Student: The target is a DAC domain-containing protein from Acidianus: MNLNPLIAIDVNSNIDYLTLFKFISSLKRKFKNIDIAFVIGDGSIIKVGKDEVFRISDSFSVIELMKNFKTIIDDERKKQKFNINNLLKLKKELHRSVMIIVSDKKINSSDEIIFTFDGKKIRLLKGN

The starting minibinder is: MTLREQYEAALERIEATALIAAIIVKEAAKGTGADPADAERQLRELARFVRRRKRRLLRNYERALRGEPPREDDRDRDD

This is the structural model for those sequences.
Amino acid sequence: MNLNPLIAIDVNSNIDYLTLFKFISSLKRKFKNIDIAFVIGDGSIIKVGKDEVFRISDSFSVIELMKNFKTIIDDERKKQKFNINNLLKLKKELHRSVMIIVSDKKINSSDEIIFTFDGKKIRLLKGN
Amino acid sequence: MTLREQYEAALERIEATALIAAIIVKEAAKGTGADPADAERQLRELARFVRRRKRRLLRNYERALRGEPPREDDRDRDD
């Protein structure tokens, strides 16, 4: 079991970049390594080459990557409902105990420990 | 590894996960200026979730001790 959190960032979210920067920076003080995945509005994971996960050394790089992905992502997919299944599969494959989804979309529950952060509140996704 | 050792290892993983999750809730409150009452609510929700997982783990351990099969549903999702 890997104790480092997996952070999934929805690049189509209208989340304040300074707030996101502070959030990531706070987590880096507590976790030596932070693994970041980027998703689009329908929950699909963005790949760069073969890579779906980025181990980020600084919070500024996270913001810059989000900005870059936001400018090149297909707008049609950002309108669809967020489907968590790709992220659940990734979390399982990476053996991560906790995942945080940074998104302003509503995301329905799973039976795993998953938090959402919408730029204002962090909330546990309720599982049944 | 014995059944007891498997149970104890799984319990330790649940407790480590709960600690990590609590750290995340507290750091998010600091980094975002969130209402302390909301952070307390999330910590209570986390505690309930962890308690449910521990009960399920104990029940399956007891079933194994009786020679009964564990429940096969969602074990991978239950962590």

Tutor: All structures and effects here come from comparing computed predictions, not from measurements.

Student: Would E12D, G31Q and E45K hurt how this binder sticks? Its Glu12 has no steady contact, Gly31 grazes target Lys22 and Ser26, and Glu45 grazes Leu124 and Lys126.

Tutor: No, they're predicted to help, and this variant becomes the parent sequence. Gln31 rests against target Lys22, Phe23 and Ser26, while Asp12 and Lys45 contribute little contact. Filling the space beside glycine may explain the gain, though that substitution isn't isolated.

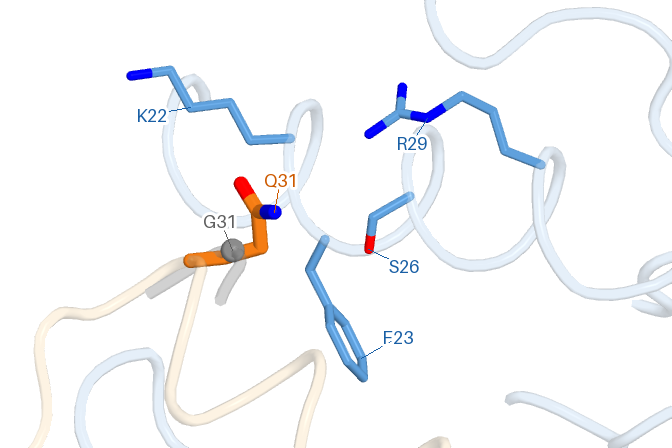
G31Q near target Lys22, Phe23 and Ser26, with the old side chain gray, the new orange and target residues blue. These views use one predicted model apiece and draw its polar contacts as dashes; only those that persist from model to model count as bonds in the text.

Student: Is E27I with R52S neutral for binding? Glu27 touches target Leu27 and forms a salt bridge with Lys30; Arg52 brushes Asn128.

Tutor: Yes, neutral in the prediction, so the parent stays. Ile27 meets target Phe23, Ser26, Leu27 and Lys30, and Ser52 has no lasting partner. Added packing may offset the lost salt bridge.

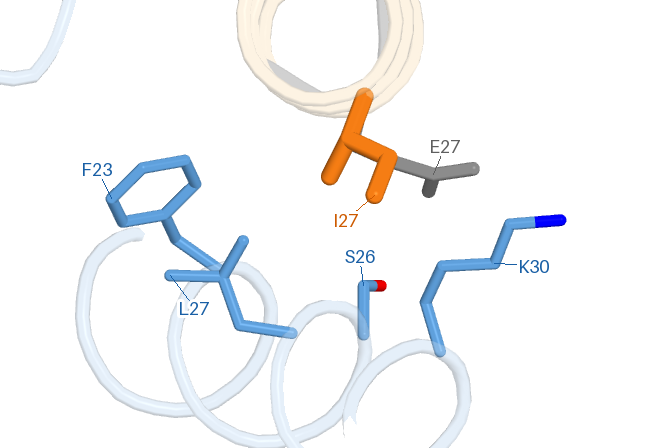
E27I beside target Phe23, Ser26, Leu27 and Lys30.

Student: Could I20T, Q42M and L46F give a tighter hold? Ile20 touches target Leu3, Phe31 and Val98, and Leu46 touches Ile113. Gln42 lies against Ile122 and Arg123 and hydrogen-bonds to the Leu124 backbone.

Tutor: No, the predicted hold is far looser. No reliable bound arrangement emerges, so contacts can't tell us why. Lost nonpolar packing, a lost hydrogen bond and crowding are all candidates.

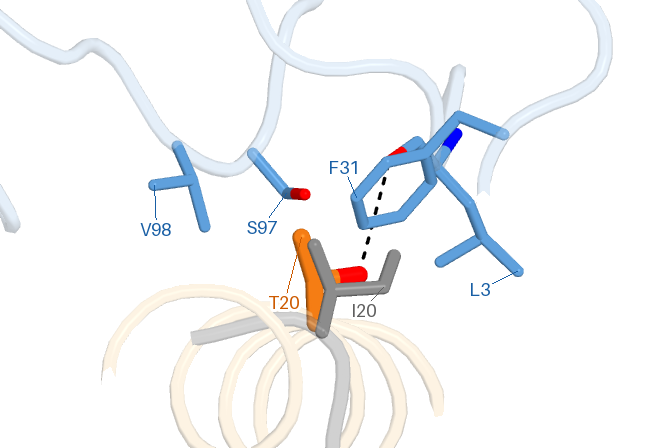
I20T with target Leu3, Phe31 and Val98.

Student: Would R13K, R53D and R56M hurt? Arg13 touches target Met1, Arg53 hydrogen-bonds to the Asp111 backbone, and Arg56 pairs with Asp111's charge.

Tutor: No, no real effect is expected, and the parent stays. Lys13 still touches Met1, while Asp53 and Met56 let go of the target. The Asp111 links seem dispensable, perhaps because water competes for them.

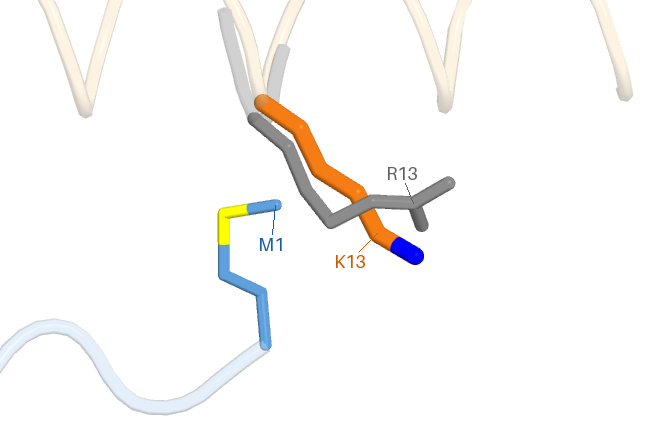
R13K beside target Met1.

Student: Is Q42W alone neutral? It replaces the glutamine that touches target Ile122 and Arg123 and bonds to the Leu124 backbone.

Tutor: No, it's predicted to be highly detrimental. The binder can't be placed with confidence. Tryptophan is probably too bulky here and unable to reproduce glutamine's hydrogen bond.

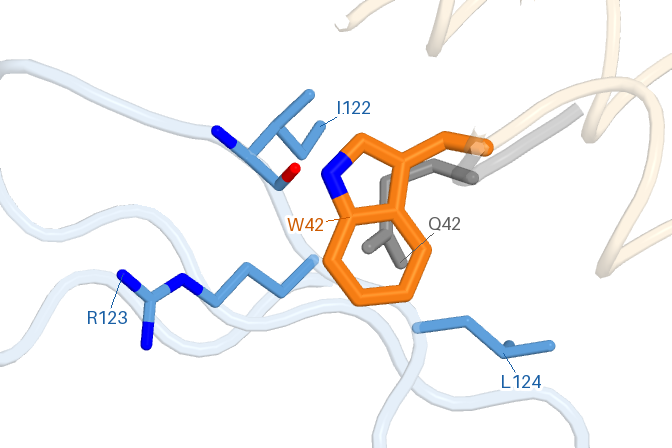
Q42W with target Ile122, Arg123 and Leu124.

Student: Could Q42L, a smaller replacement for that glutamine, tighten the hold?

Tutor: No, the modelled hold is looser. Leu42 lies against target Ile122, Arg123 and Leu124, but its side chain cannot hydrogen-bond. Packing alone apparently doesn't replace a polar partner for this strand's backbone.

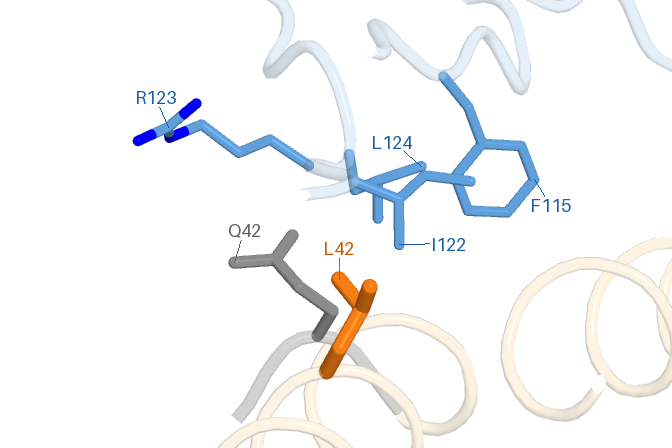
Q42L with target Phe115, Ile122, Arg123 and Leu124.

Student: Would R13W, I24Y and R56N hurt? The arginines contact target Met1 and Asp111, respectively, and Ile24 sits among Pro5, Phe31, Val98 and Ile100.

Tutor: Yes, they're predicted to hurt badly, leaving no dependable complex. Tyrosine may overfill the nonpolar site around position 24, but the other substitutions could share the blame.

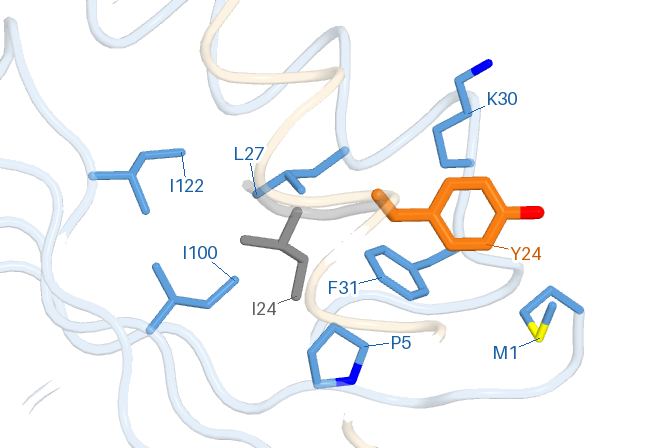
I24Y among target Pro5, Leu27, Phe31 and Ile100.

Student: Is R13F with V25M neutral? Arg13 leans on target Met1, and Val25 on Phe115.

Tutor: No, computed binding is far worse. The binder's placement is uncertain, so contacts offer no explanation. Either the rigid ring or the longer methionine might fit poorly.

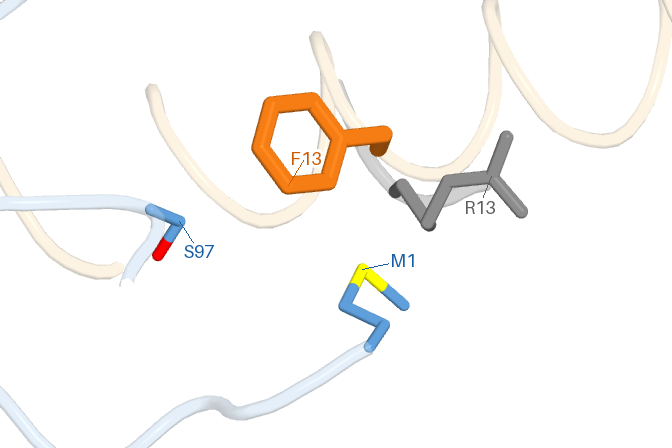
R13F near target Met1 and Ser97.

Student: Could L19E and I20M give a tighter hold? Leu19 has no stable contact, while Ile20 meets target Leu3, Phe31 and Val98.

Tutor: Yes, a tighter hold is predicted, and both join the parent sequence. Met20 keeps those partners and adds Pro5, and binder Thr17 gains a hydrogen bond to target Ser97. Methionine's flexible reach plausibly helps, though Glu19 could matter without touching the target.

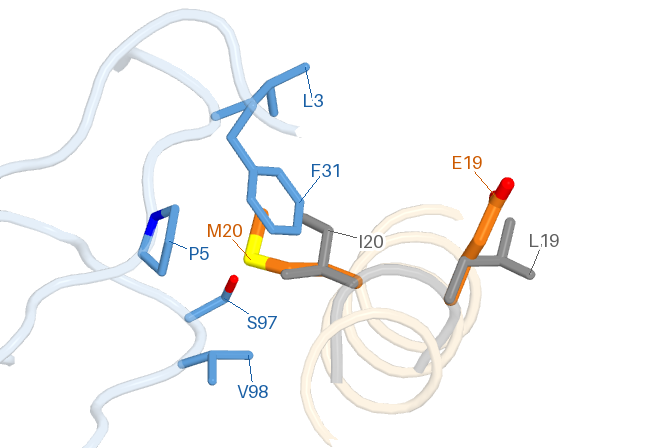
I20M and L19E with target Leu3, Pro5, Phe31, Ser97 and Val98.

Student: Would A21V and D38S hurt? Ala21 sits against target Phe115, and Asp38 only skims Lys121.

Tutor: Yes, a large loss of binding is expected. There is no trustworthy structure to inspect, but branched valine may not fit where alanine approaches the ring. D38S can't be ruled out.

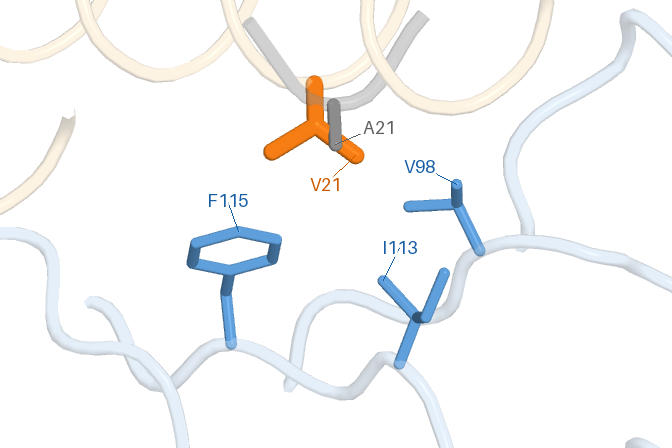
A21V near target Val98, Ile113 and Phe115.

Student: Is K30R neutral? The binder's Lys30 has no consistent target partner.

Tutor: Yes, it's predicted to be neutral, and it isn't kept. Arg30 comes near the similarly charged target Arg29, which offers no attraction and apparently costs little.

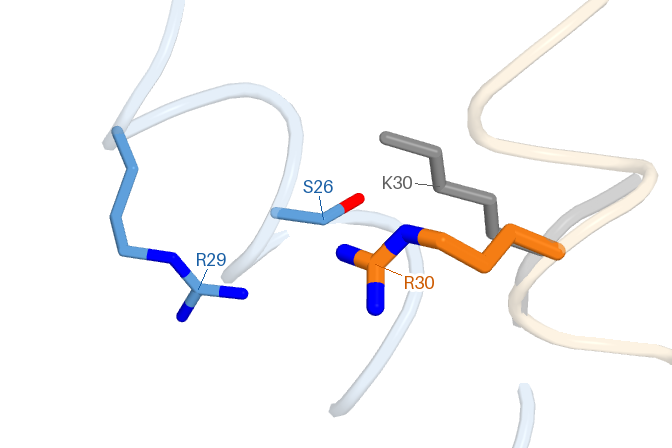
K30R near target Ser26 and Arg29.

Student: Could A28Q strengthen the hold? Ala28 nestles against target Phe23 and Ile122.

Tutor: No, the computed hold is much looser. Gln28 keeps both contacts and hydrogen-bonds to target Ser26, but binder Thr17 loses its bond to Ser97, and binder Glu27 and Gln31 lose some packing. The larger side chain probably shifts the first helix.

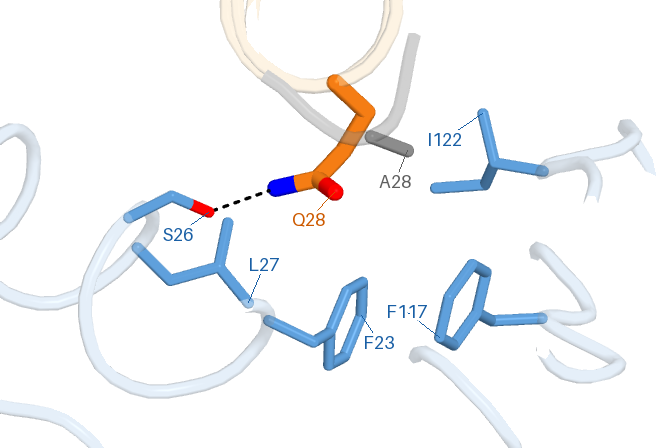
A28Q with target Phe23, Ser26 and Ile122.

Student: Would A21E, Q31F and R56K hurt? Ala21 touches target Phe115, Gln31 touches Lys22, Phe23 and Ser26, and Arg56 pairs with Asp111.

Tutor: Yes, they're predicted to hurt greatly. Glu21 and Phe31 keep the same partners, while Lys56 loses the salt bridge. Since that bridge seemed dispensable earlier, I suspect the charge placed against Phe115, although Phe31 on the binder may also contribute.

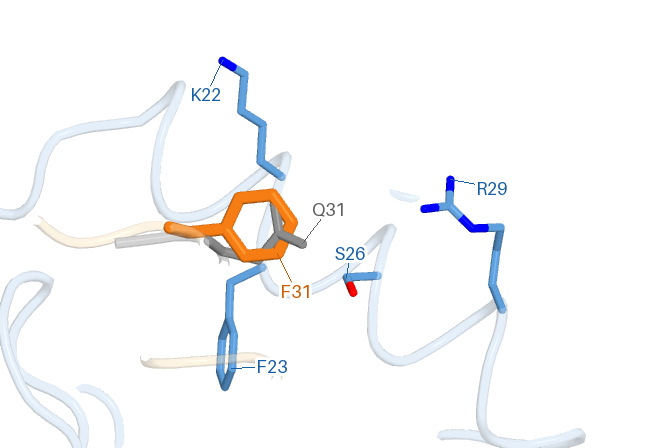
Q31F beside target Lys22, Phe23 and Ser26.

Student: Is F49R neutral? Phe49, on the second helix, lies over target Asp111, Glu112 and Ile113.

Tutor: No, it's predicted to be beneficial, and it enters the parent sequence. Arg49 hydrogen-bonds to the backbones of target Glu112 and Leu125 while touching Ile113 and Leu124. Its long stem seems to preserve packing as its tip reaches backbone oxygens. The gain comes despite binder Arg56 losing its salt bridge.

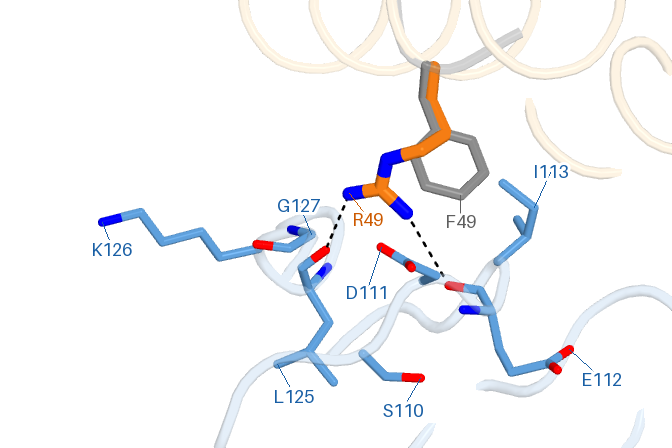
F49R with target Asp111, Glu112, Ile113 and Leu125.

Student: Could T32Q and Q42F tighten the hold? Thr32 touches target Phe117 and Lys120 and bonds to the Lys120 backbone; Gln42 bonds to that of Leu124.

Tutor: No, a far looser hold is expected. Gln32 only brushes its neighbours, and Phe42 contacts target Phe115, Ile122, Arg123 and Leu124. Both backbone hydrogen bonds vanish, which likely outweighs the ring's packing.

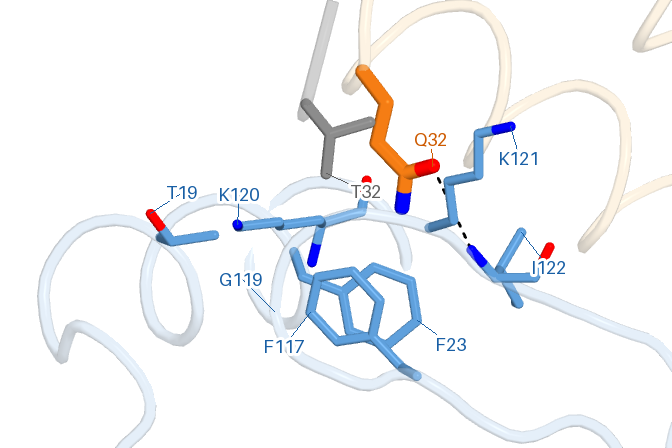
T32Q near target Phe23, Phe117, Lys120 and Ile122.

Student: Would M20E, K26I and D38E hurt? Met20 contacts target Leu3, Asn4, Pro5, Phe31 and Val98, Lys26 has no steady partner, and Asp38 now forms a salt bridge with Lys121.

Tutor: No, predicted binding hardly changes, so the parent stays. Glu20 keeps all those contacts except Asn4, Ile26 remains unengaged, and Glu38 loses the bridge and grazes Ile122. Reach may matter more than strictly nonpolar character at position 20.

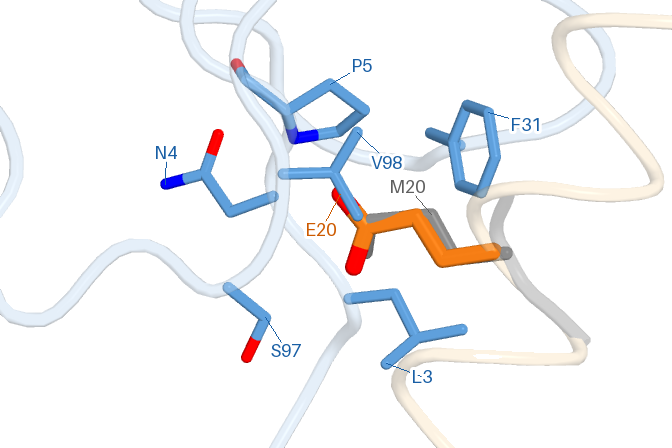
M20E among target Leu3, Pro5, Phe31 and Val98.

Student: Is T32Q neutral by itself? Again, the threonine touches target Phe117 and bonds to the Lys120 backbone.

Tutor: No, it's modelled as detrimental, though less so than with Q42F. Gln32 keeps Phe117 but loses Lys120, and binder Ala28 loses contact with Phe117. Short threonine probably suits the distance to that backbone better.

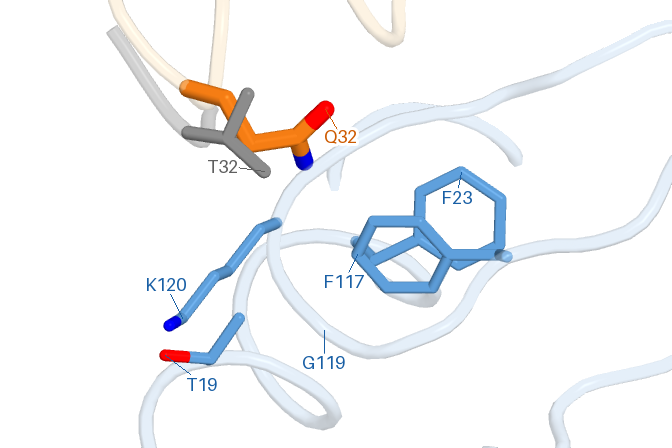
T32Q beside target Phe117, Gly119 and Lys120.

Student: Could A16F, I24R and K45F give a firmer hold? Ala16 touches target Leu3, Ile24 meets Phe31, Val98 and Ile100, and Lys45 skims Leu124.

Tutor: No, the predicted hold is far weaker, with no convincing docked arrangement. Burying arginine's charge in a nonpolar site is a likely cause, though either new ring could also interfere.

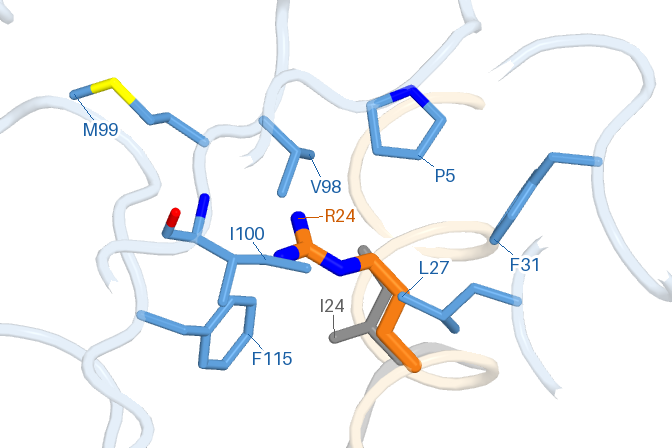
I24R, laid onto the parent's pose, among target Phe31, Val98 and Ile100.

Student: Would K45A and R49M hurt? Lys45 grazes target Leu124, while Arg49 touches Ile113 and Leu124 and bonds to the Glu112 and Leu125 backbones.

Tutor: Yes, they're predicted to hurt. Ala45 still grazes Leu124, and Met49 keeps the packing but loses the hydrogen bonds. That loss is the likelier cause, and the return of binder Arg56's salt bridge doesn't make up for it.

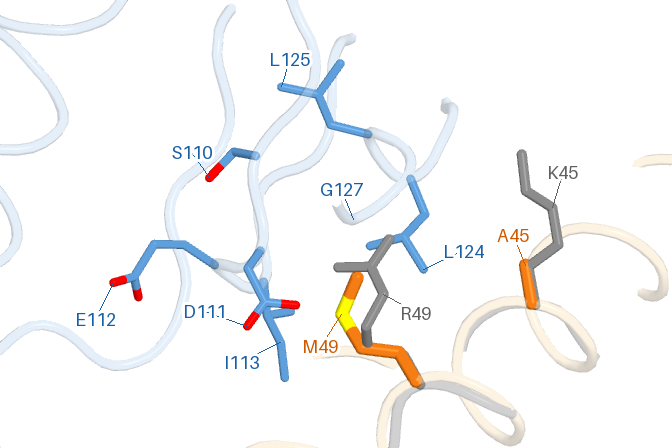
R49M and K45A with target Glu112, Ile113, Leu124 and Leu125.

Student: Which design comes out best overall?

Tutor: The one carrying E12D, L19E, I20M, G31Q, E45K and F49R. Its interface is confidently modelled, and its predicted binding is far better than the starting design's: MTLREQYEAALDRIEATAEMAAIIVKEAAKQTGADPADAERQLRKLARRVRRRKRRLLRNYERALRGEPPREDDRDRDD

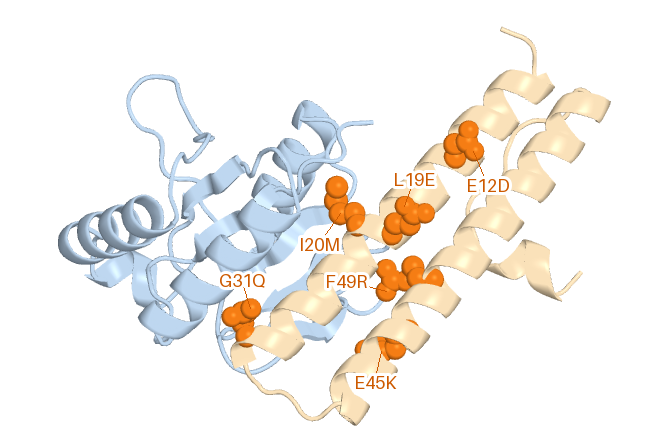
The final complex, with the target pale blue, the binder pale orange and side chains that differ from the start as orange spheres.

Student: So what does this target want from a binder?

Tutor: The predictions favor a first helix fitted closely to the target's nonpolar surface. That means a long, flexible residue at binder position 20, isoleucine at 24 against target Phe31, Val98 and Ile100, and compact Ala21, Val25 and Ala28 against the target's aromatic rings. Glutamine at 31 appears to extend the contact.

They also favor side chains that hydrogen-bond to the target's backbone: Thr32 to Lys120, Gln42 to Leu124, and Arg49 to Glu112 and Leu125. The salt bridges from binder positions 27, 38 and 56 seem more negotiable.

They argue against trading those backbone bonds for packing, or putting a long side chain at 28. Bulk or charge at 21 and 24 also looks risky, though that evidence comes only from combined substitutions.